Nanobody design against a bacterial DUF6504 domain-containing protein

The target was a bacterial DUF6504 domain-containing protein.

Target sequence: MITEIDEPIKVGAVFGADCIGGKKIKPVWFAWKGRQYRIKEVTYTWTNKEGRAVIYYFSVTDSQNLYEIAYNTETMVWRLMAVEVEG

Starting nanobody (the binder), numbered sequentially along the chain: EVQLVESGGGLVQAGGSLRLFCAASGFTFSDYAMSWLRQAPGKRREWVALINFDGGTQYADSVKDRFTISRDNAKNTVSLQMNSLKPEDTAIYFCARHDRGIGPPRVDYYSYWGQGTQVTVSS

Computed backbone of the complex, before any changes:
Amino acid sequence: MITEIDEPIKVGAVFGADCIGGKKIKPVWFAWKGRQYRIKEVTYTWTNKEGRAVIYYFSVTDSQNLYEIAYNTETMVWRLMAVEVEG
Amino acid sequence: EVQLVESGGGLVQAGGSLRLFCAASGFTFSDYAMSWLRQAPGKRREWVALINFDGGTQYADSVKDRFTISRDNAKNTVSLQMNSLKPEDTAIYFCARHDRGIGPPRVDYYSYWGQGTQVTVSS
Repeated sequence: MITEIDEPIKVGAVFGADCIGGKKIKPVWFAWKGRQYRIKEVTYTWTNKEGRAVIYYFSVTDSQNLYEIAYNTETMVWRLMAVEVEG
Repeated sequence: EVQLVESGGGLVQAGGSLRLFCAASGFTFSDYAMSWLRQAPGKRREWVALINFDGGTQYADSVKDRFTISRDNAKNTVSLQMNSLKPEDTAIYFCARHDRGIGPPRVDYYSYWGQGTQVTVSS
């Protein structure tokens, strides 16, 4: 079941690290509602533009759930877009 | 209105090559990641390849090193070069605009699709 969230989050990321899809930013954890989630794998990425803003999207897993997180390169804000509870 | 039109499908022998094209209109093509997906007879659609607006690419393991996705933003086209084709590559191939997604790419996350082009690989 996929739940839309669309909330700002804090993310720990390594800049200059290779990530799938040719990205040089690799998220390694995020914090949401007082809990920290360790990212075990970035499973999929894509990148779109919204106006002038380049948005990097990451599909990530903590081995229990899948998460869609997004990084706005103009505002430098990360958002948790959606969660899928594995089944 | 968003329109995606695939072409270039056909019959080819195993080990052969084929190049697919997708013509896009009705949106700012250069802003969006684009994907190819395929549906074999009796199977669910599966993701094949993605190209980001800036040219970065990703491939399904089953086609990695055999298929190459590319784009031409001046012509609003996405292409899929398919080499070393196998009978299991037989499918209808679809071009799709990639807006959202969670987990491995899935059919239910693509809102805009072409009608598809048939690729048949004979042994």

All structures and binding effects were predicted rather than measured, and experiments might show otherwise.

Step 1. The binder edit F53->I was predicted to boost binding over the starting design. In CDR2, F53 had rested against target T47, N48, K49 and V54. The smaller isoleucine kept all of these except V54, so an aromatic ring appeared unnecessary. Elsewhere, binder H98 gained a hydrogen bond to target W46, which may have contributed, while binder I102 lost contact with target Y67. This variant became the current lead.

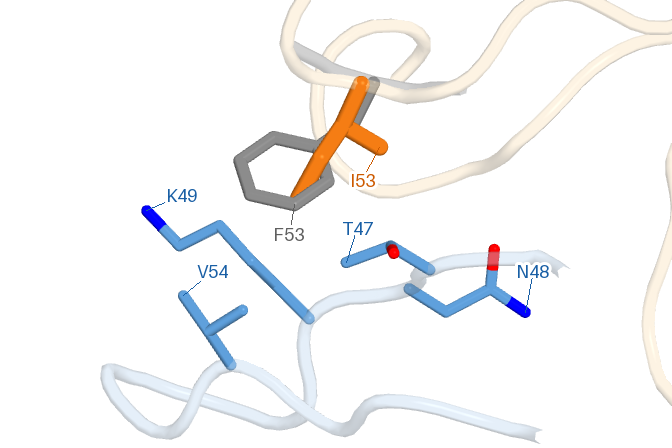
Binder edit F53->I, with the old side chain in gray, the new one in orange and target T47, N48, K49 and V54 in blue. Each close-up shows one of several predicted models, with close polar atoms joined by dashes; only those that persist from model to model count as bonds in the text.

Step 2. With D31->L, the modelled interface deteriorated sharply. Leucine, like aspartate at this CDR1 position, lay against target K49 and shared a backbone hydrogen bond with it. The bond from binder H98 to target W46 disappeared, although other CDR3 contacts formed. Removing a polar group beside a lysine may have been unfavorable, but the contacts did not explain the size of the drop. The edit was discarded.

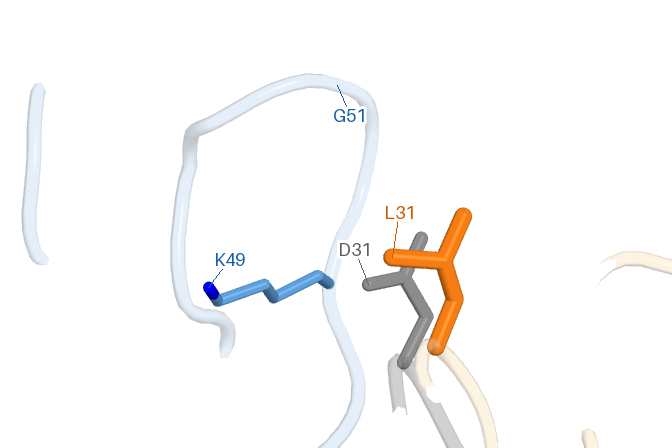
Binder edit D31->L beside target K49 and G51.

Step 3. H98->G made the modelled interaction weaker. This CDR3 histidine had packed against the aromatic target residues Y44 and W46 and hydrogen-bonded to W46. Glycine, having no side chain, preserved only the backbone bond to target N48 and probably left the aromatic patch poorly covered. The current lead kept H98.

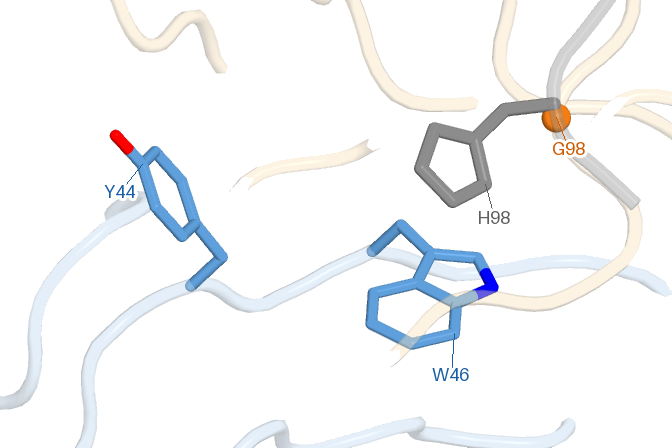
Binder edit H98->G with target Y44 and W46.

Step 4. Predicted affinity decreased with D31->Y/I102->N. Binder Y31 maintained the contacts with target K49 and also reached G51. In CDR3, I102 had nestled among target I2, L66, E68, A82, V83 and E84, whereas asparagine offered only a backbone hydrogen bond to E68. A polar amide plausibly suited this largely hydrophobic patch less well, although the effects of the two edits were not separated. Neither was kept.

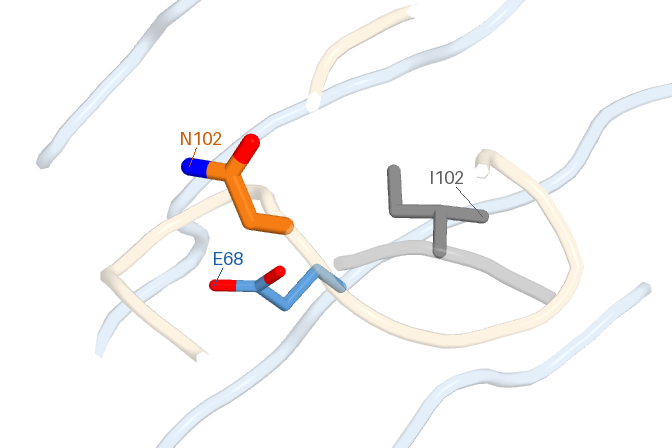
Binder edit I102->N near target E68, with the old binder laid onto the new pose.

Step 5. N52->R was predicted to diminish binding. In CDR2, asparagine had hydrogen-bonded to the backbone of target G21 and T47 and packed against W46 and T47. Arginine held on to G21 and W46 but lost T47. Binder H98 and D99 also lost hydrogen bonds to target W46, while binder D31 gained a salt bridge to target K49. The long, positive side chain seemed a poor fit beside this strand, and the edit was dropped.

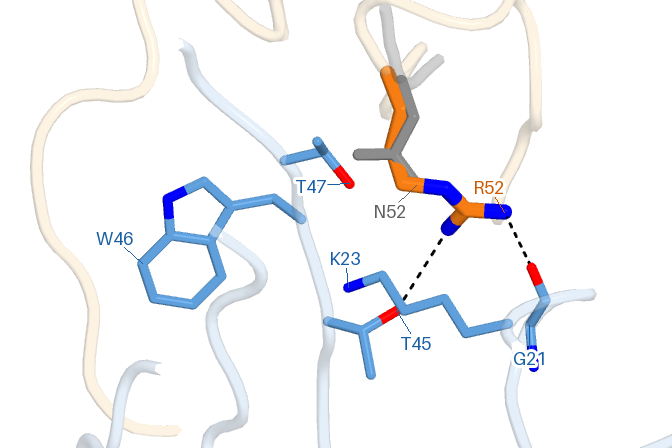
Binder edit N52->R among target G21, K23, T45, W46 and T47.

Step 6. The modelled interaction became much weaker with H98->W/R100->Y. Binder H98 had covered target Y44 and W46, and binder R100 had formed salt bridges with target E4 and E68. The variant could not be placed reliably on the target, so its contacts were unknown. Added bulk at position 98, lost charge at position 100, or both could have been responsible. The current lead was retained.

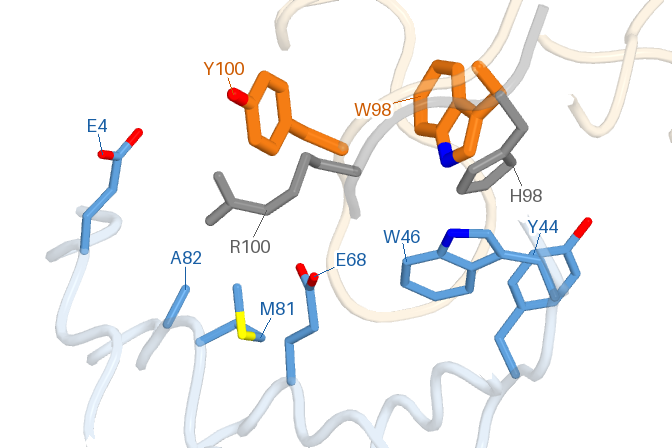
Binder edits H98->W/R100->Y with target E4, Y44, W46, E68, M81 and A82.

Step 7. Y32->F left predicted affinity essentially unchanged. Either ring at this CDR1 position only grazed target T47 and N48, suggesting that the tyrosine hydroxyl contributed little to the interface. Y32 stayed in the current lead.

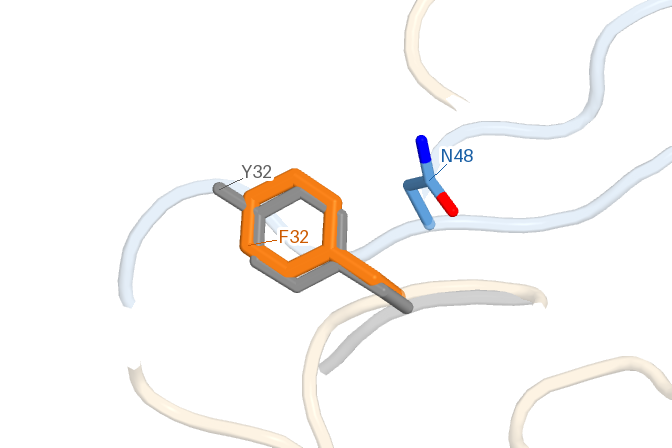
Binder edit Y32->F next to target N48.

Step 8. The modelled interface deteriorated with G103->R/Y109->F. In CDR3, the backbone of G103 had hydrogen-bonded to target S59, and arginine exchanged that bond for a salt bridge to target E86. Binder Y109 had leaned on target I2, but phenylalanine made no lasting contact. The new charge pair apparently did not make up for these losses. Either edit could have caused the decline, and both were set aside.

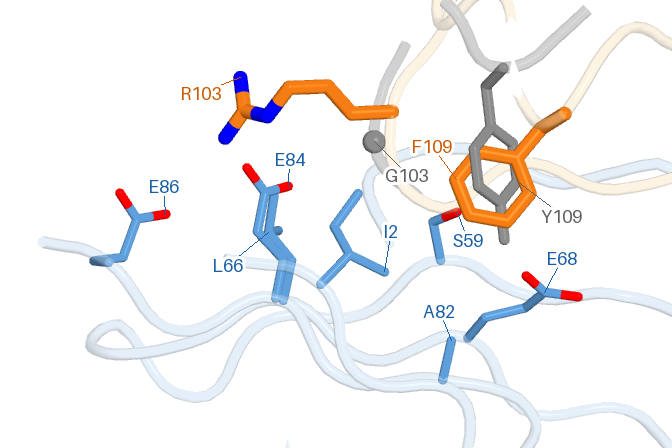
Binder edits G103->R/Y109->F with target residues including I2, S59 and E86.

Step 9. After Q58->Y, the modelled interaction was about as strong as before. Tyrosine at this CDR2 position reproduced the glutamine's hydrogen bonds to the backbone and side chain of target T45. Its packing shifted from target I20, G21 and Y44 to Y44 and T45, with mixed gains and losses elsewhere. The preserved bonding may explain why it was tolerated, but the edit was not carried forward.

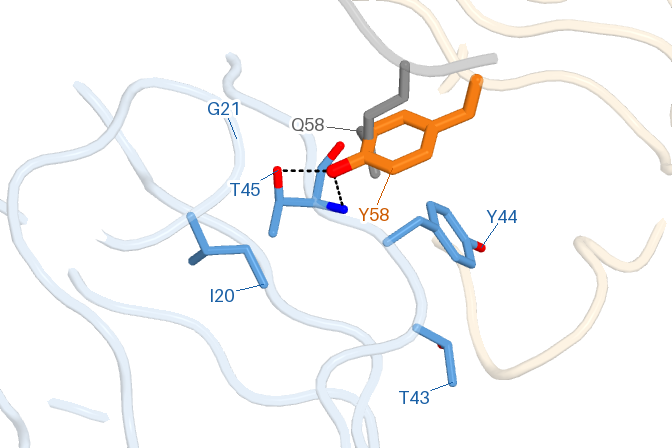
Binder edit Q58->Y beside target I20, G21, T43, Y44 and T45.

Step 10. Predicted affinity increased with N52->D. Aspartate, close to asparagine in shape, kept the packing against target W46 and T47 and the hydrogen bond to the T47 backbone. It gave up the bond to target G21 but added a salt bridge to K23 and a hydrogen bond to the T47 side chain. Taken with the arginine result, this suggested that a short, negative side chain suited the site beside the target lysine. The edit joined I53 in the current lead.

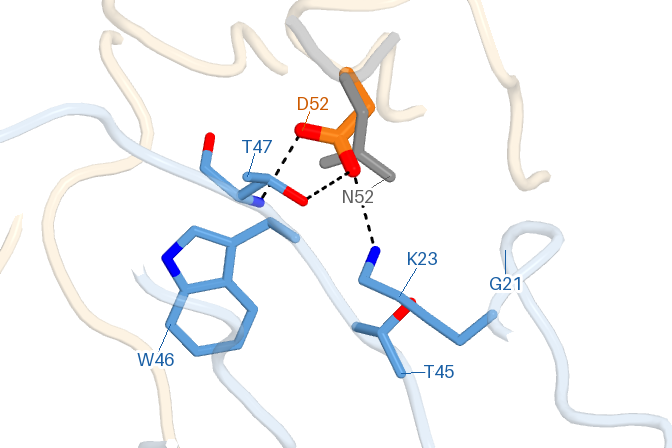
Binder edit N52->D among target G21, K23, T45, W46 and T47.

Step 11. The modelled interface improved with D31->N/Y110->G. Binder N31 met target K49 just as aspartate had, so a negative charge there appeared dispensable. In CDR3, glycine removed the hydrogen bond from Y110 to target E4, while neighboring binder Y109 gained one to target E68. The loop may have settled differently without the ring, but the contacts offered no clear explanation and neither edit could be credited alone. Both entered the current lead.

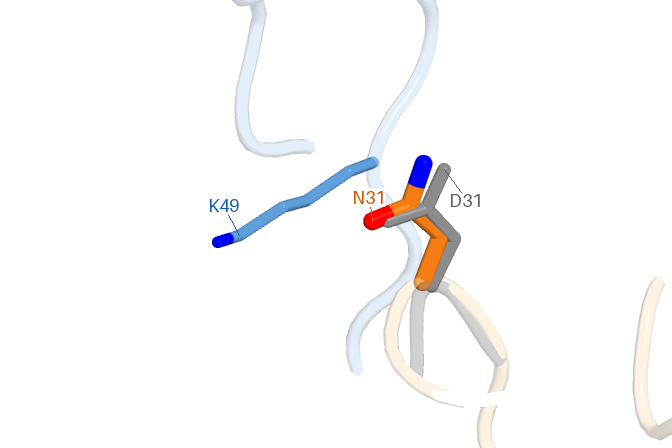
Binder edit D31->N beside target K49.

Step 12. G103->S was predicted to diminish binding. Serine formed a hydrogen bond to target E84 in place of glycine's backbone bond to target S59. The backbone of binder I102 also switched partners, from target Y44 to S59. Even a small polar side chain thus seemed to shift the loop into a less favorable arrangement. The edit was discarded.

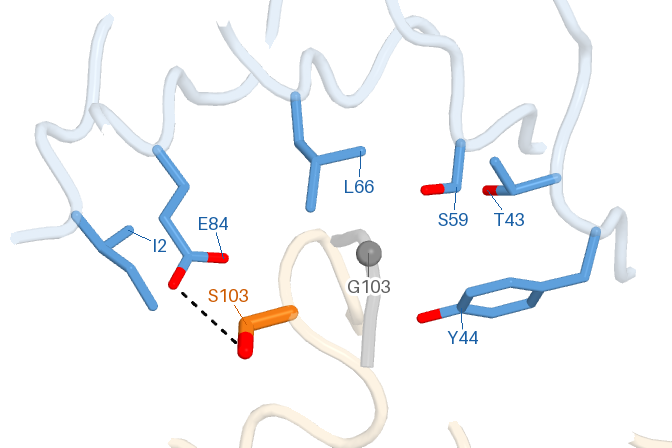
Binder edit G103->S with target I2, T43, Y44, S59, L66 and E84.

Step 13. With Y109->E, the modelled interaction got weaker. The tyrosine had lain against target I2 and E4 and hydrogen-bonded to E68. Glutamate lost these contacts and placed a negative charge near target E4, probably adding repulsion to the loss of packing. Binder I102 and P105 also lost their contacts with target Y44. The current lead kept Y109.

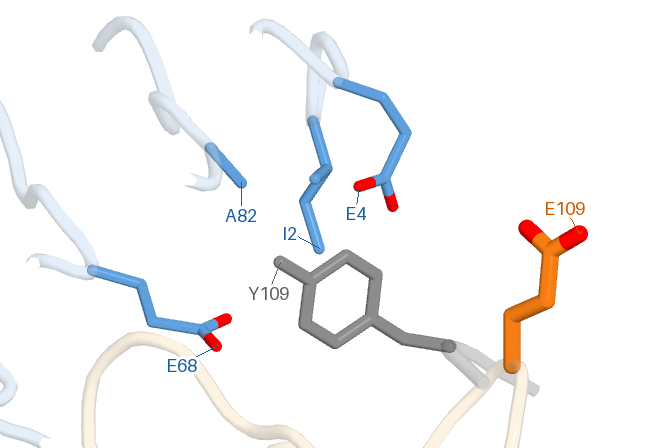
Binder edit Y109->E near target I2, E4, E68 and A82.

Step 14. G103->A/P105->S was predicted to boost binding. Alanine packed against target L66, and its backbone bonded to target Y44 rather than S59, which was now engaged by binder G101. Serine gave up the proline's packing against target Y44, but binder W47, in the framework, came into contact with that tyrosine, and binder H98 hydrogen-bonded to it. A methyl group beside a leucine and release of the proline's backbone constraint may each have helped, though neither edit was tested alone. Both were adopted into the current lead.

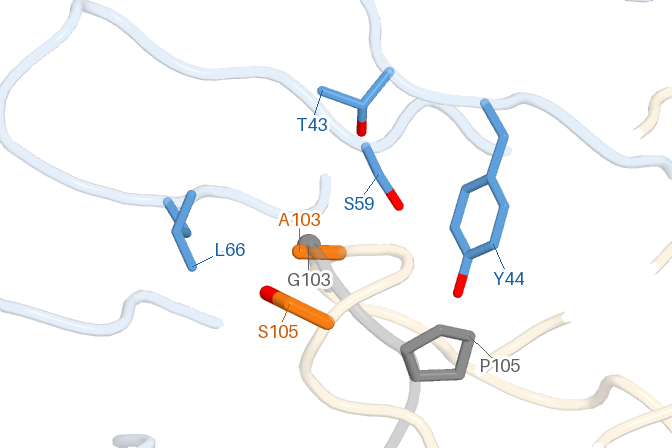
Binder edits G103->A/P105->S with target T43, Y44, S59 and L66.

Step 15. N31->D/I53->F, which restored two starting residues, decreased predicted affinity. Binder position 31 kept the same contacts with target K49, and phenylalanine added target V54 to the isoleucine's contacts with T47 and K49. The contacts therefore did not account for the decline. The result agreed with the preference for isoleucine in step 1, although position 31 could also have contributed. N31 and I53 were retained.

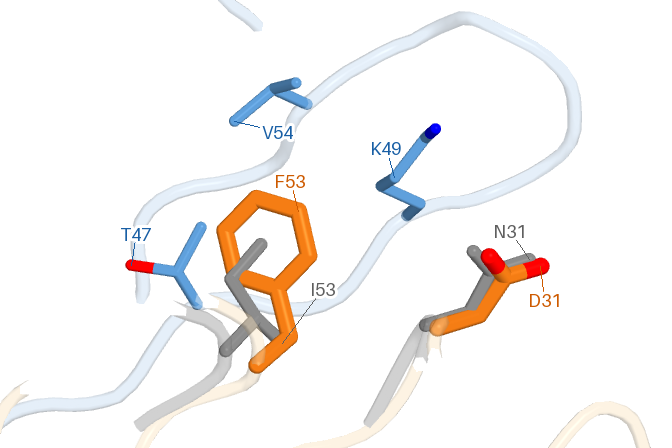
Binder edits N31->D/I53->F beside target T47, K49 and V54.

Step 16. After I102->L/A103->S, the modelled interface deteriorated. Leucine occupied much the same patch as isoleucine but traded target L66 for E68. Serine still touched target L66 but lacked alanine's backbone bond to Y44, and binder P104 lost contact with target T43. The tip of the loop may have been sensitive to side-chain branching, to added polarity as in step 12, or to both. The pair was dropped.

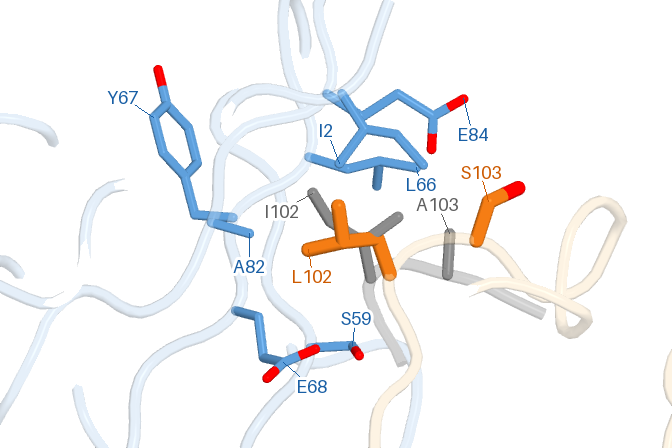
Binder edits I102->L/A103->S with target residues including I2, L66, Y67, E68 and A82.

Step 17. H98->R/R100->H made the modelled interaction weaker. Binder R98 still covered target Y44 and W46 but no longer hydrogen-bonded to either. Binder H100 touched and hydrogen-bonded to target E68, but lacked arginine's salt bridges to E4 and E68 and its contact with M81. Being shorter and mostly neutral, histidine was probably a poorer partner for the acidic patch, although its share of the decline was not isolated. Binder A103 also lost its hold on target Y44 and L66. Neither edit was kept.

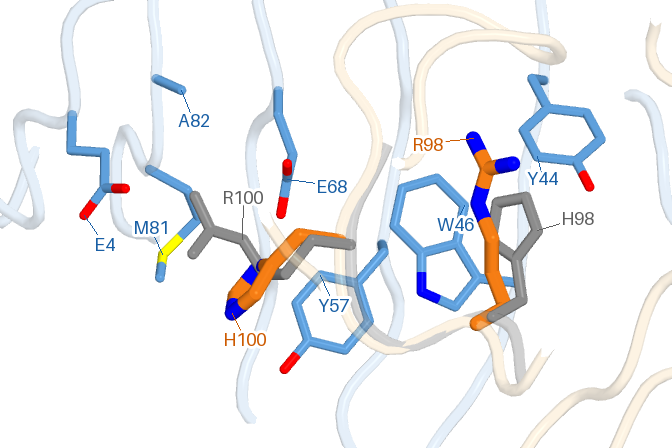
Binder edits H98->R/R100->H with target residues including E4, Y44, W46, E68 and M81.

Step 18. Predicted affinity decreased greatly with H98->G/Y109->T. Glycine lost the histidine's packing against target Y44 and W46, retaining only a backbone bond to W46. Threonine made no stable contact where tyrosine had engaged target I2 and E4, and other CDR3 contacts with target Y44, S59 and M81 also disappeared. The drop exceeded that for H98->G alone, suggesting that both rings mattered, although the current lead had changed since step 3. The edits were discarded.

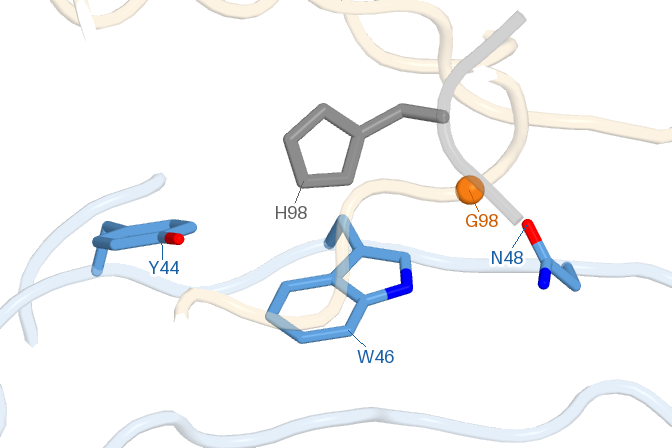
Binder edit H98->G with target Y44, W46 and N48.

The best design overall was the one from step 14, carrying D31->N/N52->D/F53->I/G103->A/P105->S/Y110->G. Its modelled interaction was much stronger than that of the starting nanobody, and its interface was predicted with confidence.

Final sequence: EVQLVESGGGLVQAGGSLRLFCAASGFTFSNYAMSWLRQAPGKRREWVALIDIDGGTQYADSVKDRFTISRDNAKNTVSLQMNSLKPEDTAIYFCARHDRGIAPSRVDYGSYWGQGTQVTVSS

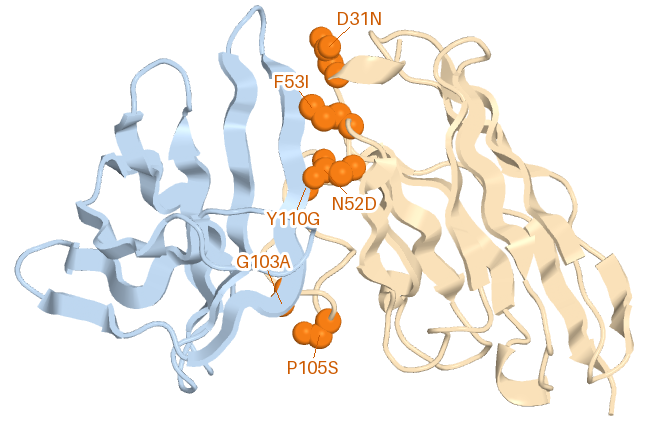
The whole final complex, with the target in pale blue, the binder in pale orange and the side chains that differ from the start as orange spheres.

The predictions favored a binder that followed the target strand from T43 to K49 with both hydrogen bonds and close packing. Along this strand they preferred a short acidic side chain at binder position 52, within reach of target K23 and T47, and isoleucine over phenylalanine at position 53. At binder position 98 they preferred histidine, which combined packing with hydrogen bonding at target Y44 and W46. A small polar residue suited binder position 31 beside target K49, while position 58 accepted either glutamine or tyrosine as a partner for target T45.

On the adjoining surface, the predictions favored a positive binder R100 against target E4 and E68, a branched hydrophobic binder I102 among target I2, L66, A82 and V83, and an aromatic, hydrogen-bonding binder Y109 over target I2 and E4. Binder A103 was favored together with S105, as was G110 with N31. Support for these pairs, and for R100 and I102, came only from combined edits. The clearest things to avoid in the binder were leucine at 31, arginine at 52, glycine at 98, serine at 103 and a negative charge at 109.